Researcher: The surface our binder covers is a mostly helical face of an ORF6N domain-containing protein from Bacillota, with basic and acidic patches flanking an exposed tryptophan. The binder is a 77-residue minibinder that lays two helices against it.

Target sequence: MKDLQVFEHSGIRVMTTEQLADAYGCDPQHIKQNFNNNKERFTEATHYFRLEGADLKGFKRQVENFDLPVSKFASTIYLWTKRGAARHCKMLGTNRAWDVFEELEESYFNPMRNMTPEEFLLYSARRLVEQAKAI

Starting binder: SKEERKARIRADMAQIRKNRDYLRARLDARQAKLDARAAAGDNGPEQQRRENRVRRAKENIEELEEELAYDEEKLNQ

Here is the predicted structure of the unmutated complex.
Amino acid sequence: MKDLQVFEHSGIRVMTTEQLADAYGCDPQHIKQNFNNNKERFTEATHYFRLEGADLKGFKRQVENFDLPVSKFASTIYLWTKRGAARHCKMLGTNRAWDVFEELEESYFNPMRNMTPEEFLLYSARRLVEQAKAI
Amino acid sequence: SKEERKARIRADMAQIRKNRDYLRARLDARQAKLDARAAAGDNGPEQQRRENRVRRAKENIEELEEELAYDEEKLNQ
């Protein structure tokens, strides 16, 4: 099973442009072009967060031990919310993209607060087993 | 140029309607499964997952309907 590392910004689960592009099976530049060509359809804090300067340095420190591709030379990064991922999905415009987005909703963007007690125990037990294997 | 812009907006709307119809068919199937399992007395974690899937499908359809409304507004400008 592929482990999903949850990143949050301002209490909201987010994905990098590279993560989102990988999920949709497209080039990260395509995601950037869609945003640049349709900026009026994206609202900061609703669809994305833009990190620069000290905020970006803090994010890079936060994720340095994660297995994520974050360019150390980037001066700006975008973090996409569930709403932003949906907006990119709509712009891709295929049924397959919507199938992928629904999987992301169920897995990556699924808030843990909605787990049943049984599901939470199972999730927690799997995490402990994986941690024990790392020893 | 203005006619080309409107043609692009209409093409985008047609694509959104196709995606909406696709999602509605999926919603209908998921709603039917949810209702059948509820009638069978299922109230466990799988039923909760079905409820969540139906809710999210409705939200995604609403997102597409909002996009159609936006395009309709732009088409009239």

Modeller: All the structures are computed, and each effect on binding is a judgement drawn from a predicted interface, not a measurement.

Researcher: The first candidate is E63D/L64Y, on binder helix 2. E63 forms a salt bridge with target R87, and L64 rests against target K90 and W98. Is it a predicted upgrade or downgrade for binding?

Modeller: A large downgrade, with no reliable placement of the binder. Tyrosine may crowd the leucine's space, or the shorter aspartate may fall short of R87, but the two can't be separated. The starting design remains the running best.

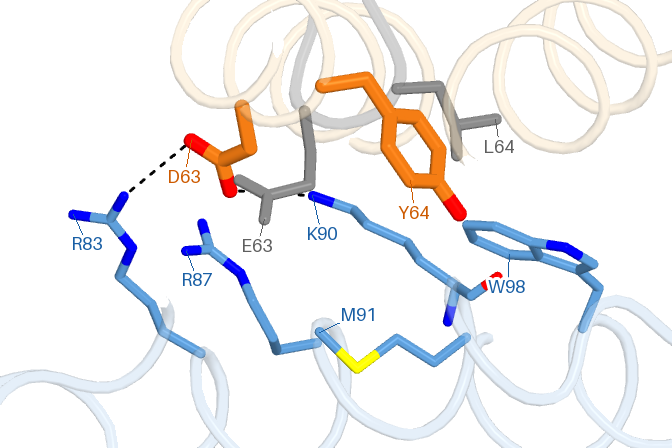
E63D/L64Y near target R87, K90 and W98, with old side chains gray, new ones orange and target residues blue. The close-ups each come from a single predicted structure, whose polar contacts are dashed; a bond that most other predictions lack is treated as absent in the text.

Researcher: On helix 1, N19 hydrogen-bonds to target N95 and touches W98, while R30 pairs with target E102. Is N19S/R30K expected to be neutral for binding?

Modeller: No, it's predicted to be strongly beneficial, and becomes the running best. S19 hydrogen-bonds to W98, and K30 keeps the E102 bridge. Binder Q15 gains hydrogen bonds to the target backbone at K90 and M91, and binder D12 pairs with target R41. The smaller serine may let the helix settle closer, though neither mutation appears alone.

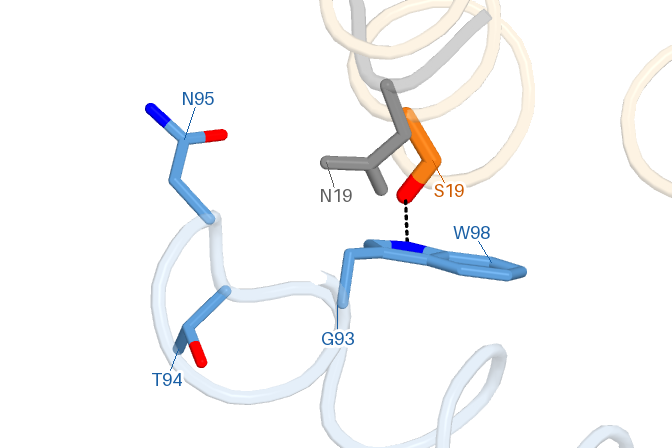
N19S beside target G93, T94, N95 and W98.

Researcher: Binder Y22 lies against target N95 and W98 and hydrogen-bonds to D99. Would swapping the running best for Y22T improve our hit?

Modeller: No, a major predicted setback. Threonine only grazes the target, the binder shifts, and the hydrogen bonds from S19 to W98 and Q15 to K90 disappear. It seems too short to replace the ring and its distant hydroxyl.

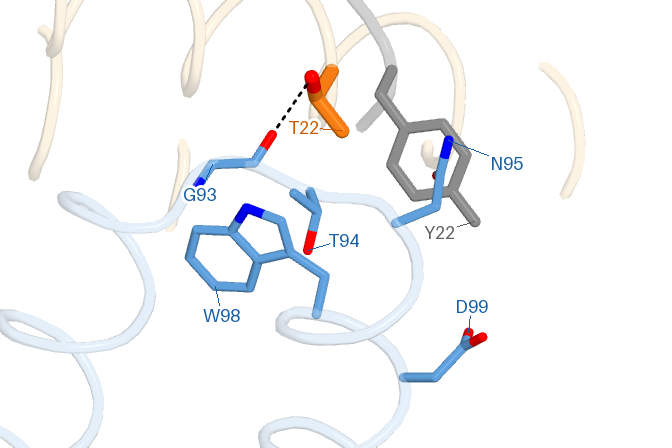
Y22T among target G93, N95, W98 and D99.

Researcher: In the running best, R26 on helix 1 only brushes target D99, and Q48 on helix 2 has no lasting contact. Is R26K/Q48I an upgrade or a downgrade?

Modeller: A predicted upgrade, so both carry forward. K26 forms salt bridges with target D99 and E102. I48 meets target S124 and R127, while binder P45 and R49 reach target F120. Better charge pairing, the extra packing or both could be responsible.

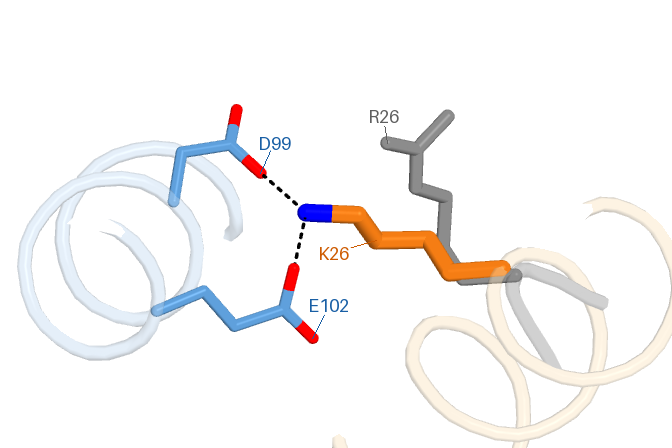
R26K beside target D99 and E102, with the old binder laid onto the new pose.

Researcher: Y22 now touches target N95, W98 and D99, hydrogen-bonding to the last. R56 on helix 2 leans on target E105 and pairs with E106. Is Y22K/R56G neutral?

Modeller: No, it's computed to be very detrimental, and we drop it. K22 pairs with D99 but lacks the ring's packing, and G56 hardly reaches E105. Binder Q15 and S19 lose hydrogen bonds too. Glycine can also destabilize a helix, so either mutation could contribute.

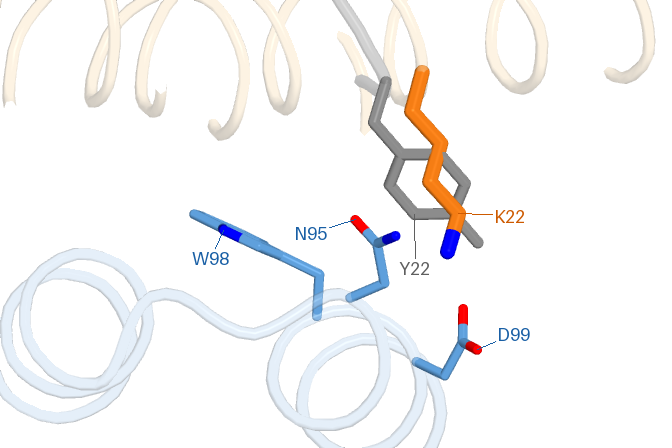
Y22K near target N95, W98 and D99.

Researcher: Binder K26 bridges target D99 and E102, and D71 on helix 2 pairs with target R41. Would K26R/D71L improve our hit?

Modeller: No, a predicted setback. R26 keeps both bridges, but L71 has no stable partner, and binder E67 loses its bridge to target R87. That suggests the cost comes from removing an acid near the basic patch, without ruling out the arginine.

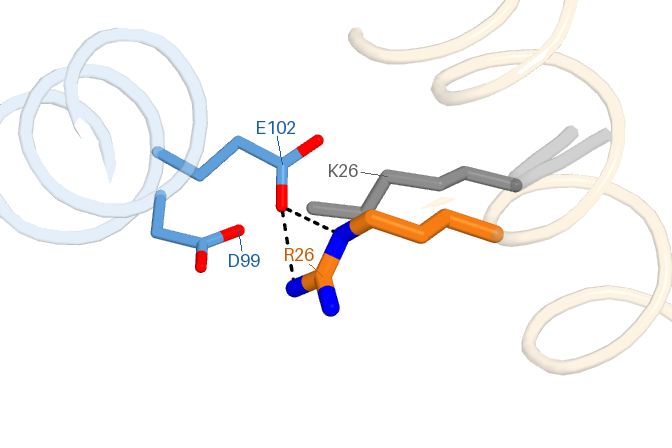
K26R beside target D99 and E102.

Researcher: R49, early in helix 2, rests against target F120. Is R49F an upgrade or a downgrade?

Modeller: Neither; a sideways move in the prediction, so R49 stays. The phenylalanine meets target M112 as well as F120. That is a sensible hydrophobic match, and the contacts don't explain why it brings no gain.

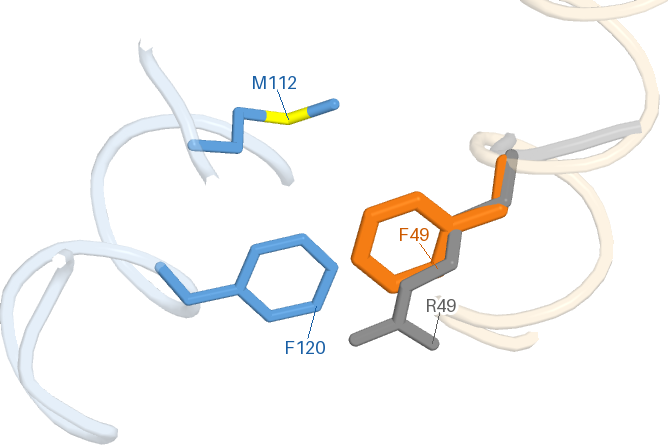
R49F next to target M112 and F120.

Researcher: Binder S19 sits against target W98 and hydrogen-bonds to it. Is S19F neutral for binding?

Modeller: No, it's predicted to be highly detrimental. The ring touches target G93, T94 and W98 but can't make serine's hydrogen bond, and binder Q15 loses its hold on K90, M91 and G93. I infer that bulk here props helix 1 away from the target backbone.

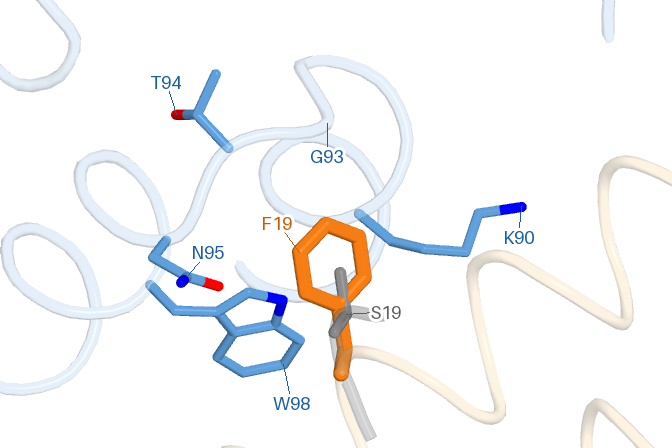
S19F among target K90, G93, T94 and W98.

Researcher: D12 on helix 1 pairs with target R41, and binder R56 contacts target E105 and bridges to E106. Would moving to D12E/R56K improve our hit?

Modeller: No, a severe predicted setback, leaving no trustworthy binding pose. Both mutations preserve charge, so reach or shape may matter, but there are no contacts to explain the result or single out either one.

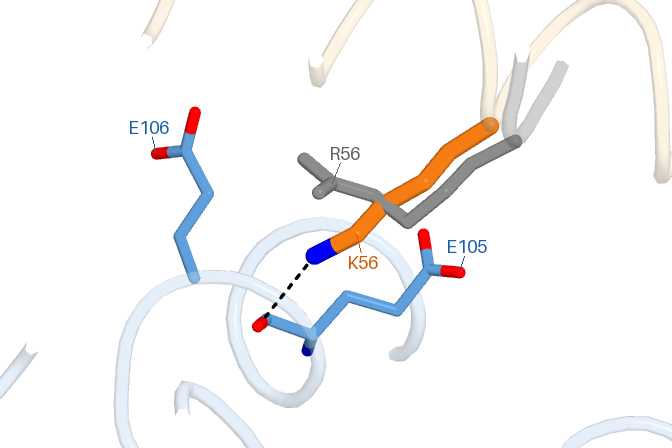
R56K near target E105 and E106.

Researcher: E51 on helix 2 forms a salt bridge with target R127. Is E51L an upgrade or a downgrade?

Modeller: Neither; predicted binding is about level, and we keep E51. Leucine gives up the bridge and just skims target Q131. This outlying charge pair probably contributes little, as is common for salt bridges exposed to water.

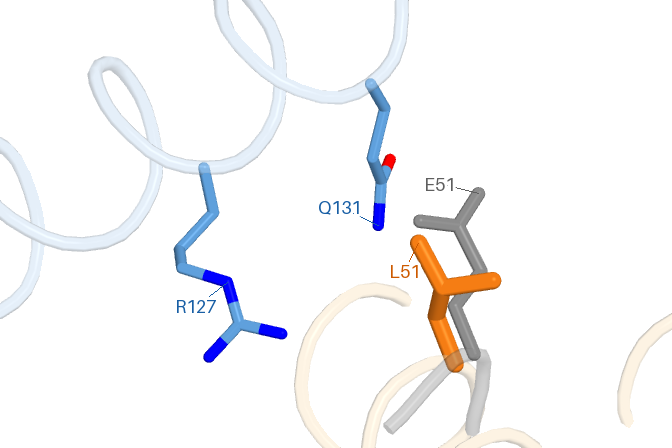
E51L near target R127 and Q131.

Researcher: Binder E63 currently pairs with target R83 and R87. Is E63F a neutral change?

Modeller: No, it's predicted to be beneficial, and this is the new running best. The ring nestles among target A86, R87, K90 and W98. Arginine and lysine have long hydrocarbon stems, so a basic patch can also offer a nonpolar surface. Covering that and the tryptophan apparently outweighs the lost bridges, including one from binder D71 to target R41.

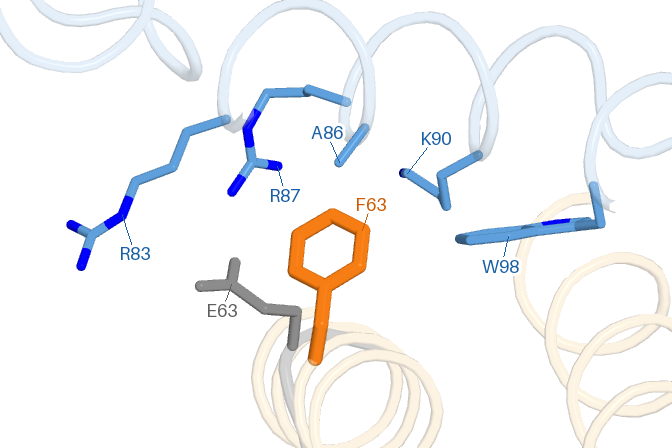
E63F among target R83, A86, R87, K90 and W98.

Researcher: Binder Y22 lies along target N95 and D99, still hydrogen-bonded to D99, and R53 on helix 2 pairs with target E106. Would Y22K/R53H improve our hit?

Modeller: No, a large predicted setback, with no dependable docked arrangement. Losing the tyrosine fits the earlier results, but histidine is shorter than arginine and mostly uncharged, so it could also give up the E106 bridge.

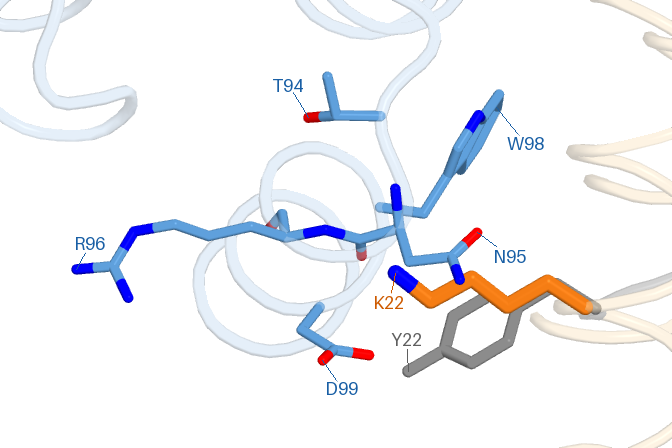
Y22K near target N95, W98 and D99, with the variant laid onto the earlier design's pose.

Researcher: In this running best, binder R49 makes only glancing contact with target E106 and M112. Is R49Q an upgrade or a downgrade?

Modeller: Neither; another predicted sideways move, which isn't carried forward. Glutamine is similarly loose beside target N110 and M112. With arginine, phenylalanine and glutamine all faring alike, this position seems to bear little of the interface.

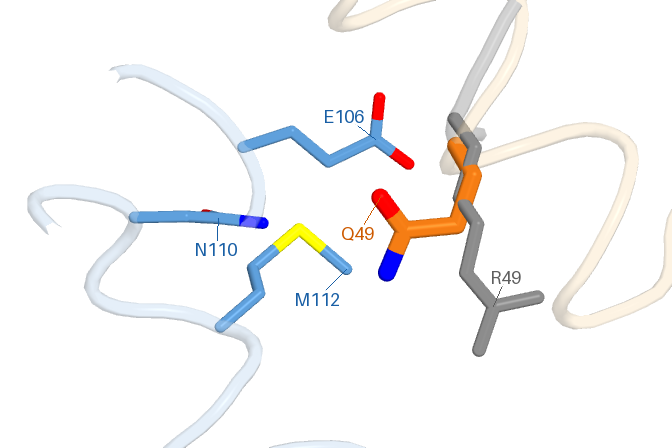
R49Q near target E106, N110 and M112.

Researcher: Is Y22L neutral, given the binder tyrosine's contact with target N95 and its hydrogen bond to D99?

Modeller: No, it's computed to be strongly detrimental. Leucine touches target N95 and W98 but offers D99 nothing, and binder S19 loses a hydrogen bond to the backbone of target G93. Hydrophobic bulk alone seems insufficient. Tyrosine's combination of a flat ring and a hydroxyl is what threonine, lysine and leucine all lack.

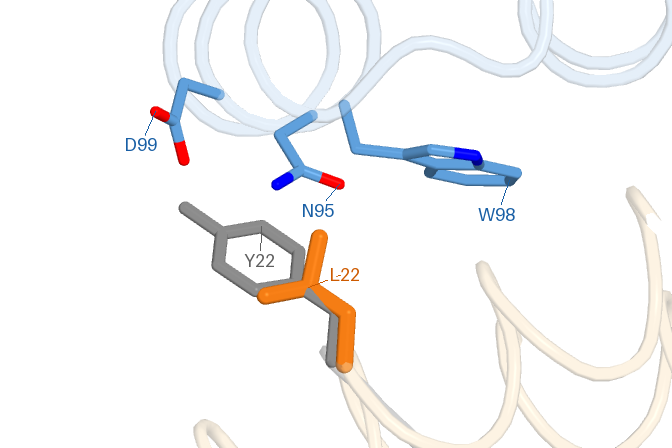
Y22L beside target N95, W98 and D99.

Researcher: Binder I48 now rests on target M112, and R56 lies against target E105 and E106, bridging to E106. Would I48V/R56D improve our hit?

Modeller: No, it's a lateral change in the prediction, so the running best stands. V48 has no consistent contact. D56 sits close to the like-charged E105 but finds a salt bridge with target R113, which binder R55 also approaches despite sharing its charge. Binder N52 hydrogen-bonds to target N114, while S19 loses W98. The gains and losses may roughly cancel.

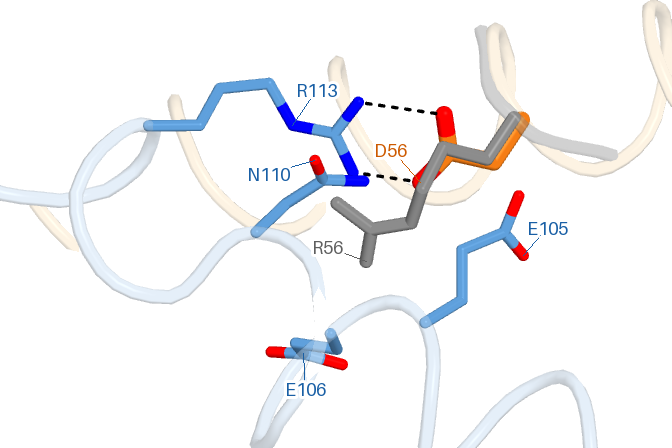
R56D among target E105, E106, N110 and R113.

Researcher: N43, in the binder's loop, has no persistent contact with the target. Is N43G an upgrade or a downgrade?

Modeller: Neither; it's expected to bind about the same, and N43 stays. Glycine makes no lasting contact either, and a loop can usually accommodate its flexibility.

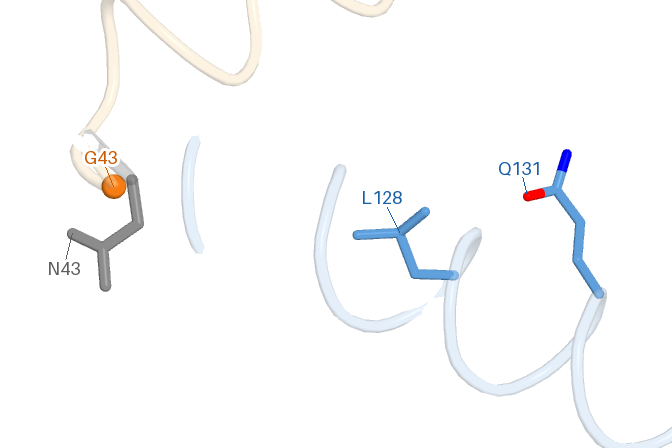
N43G with target L128 and Q131.

Researcher: Take binder I48 on target M112 again, and R56 against target E105 and E106. Is I48T/R56D neutral?

Modeller: Yes, neutral as modelled, and it isn't adopted. T48 holds no contact, and D56 again pairs with target R113 while sitting near E105. Having both charges nearby may explain why the reversal is tolerated. It can't be the whole story, since the candidates with lysine or glycine there did badly, though their partner mutations could account for that.

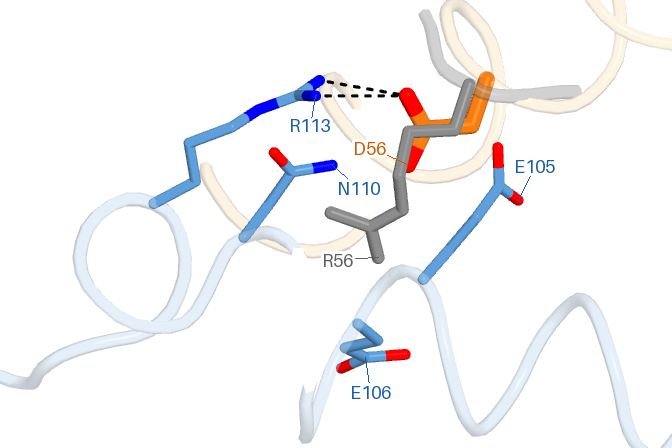
R56D beside target E105, E106 and R113.

Researcher: Which design comes out best overall?

Modeller: The one carrying N19S/R26K/R30K/Q48I/E63F. Its interface is confidently modelled, and it is predicted to bind far better than the start.

Final binder: SKEERKARIRADMAQIRKSRDYLRAKLDAKQAKLDARAAAGDNGPEQIRRENRVRRAKENIEFLEEELAYDEEKLNQ

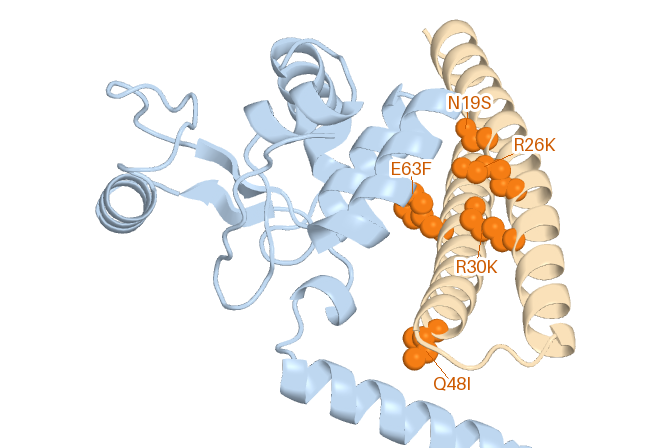
The whole final complex, with the target pale blue, the binder pale orange and side chains that differ from the start as orange spheres.

Researcher: So what does this target want from a binder?

Modeller: The predictions favor close packing around target W98 and K90, supplied by binder I16, L23, N60, F63 and L64, with an aromatic ring at 63 preferred to glutamate. On helix 1 they favor a small polar residue at 19, which seems to let Q15 hydrogen-bond to the target backbone, and tyrosine at 22, reaching D99.

Around that core, the favored design matches charges. Binder K26 and K30 face the acidic D99 and E102, R53 and R56 face E106, and E67 meets the basic R41, R87 and K90. Binder positions 43, 49 and 51 look permissive, and 48 tolerates smaller residues, at least alongside R56D.

The predictions argue most clearly against bulk at 19 and against replacing Y22. E63D/L64Y, D12E/R56K and K26R/D71L are also best avoided, though each is implicated only as a pair.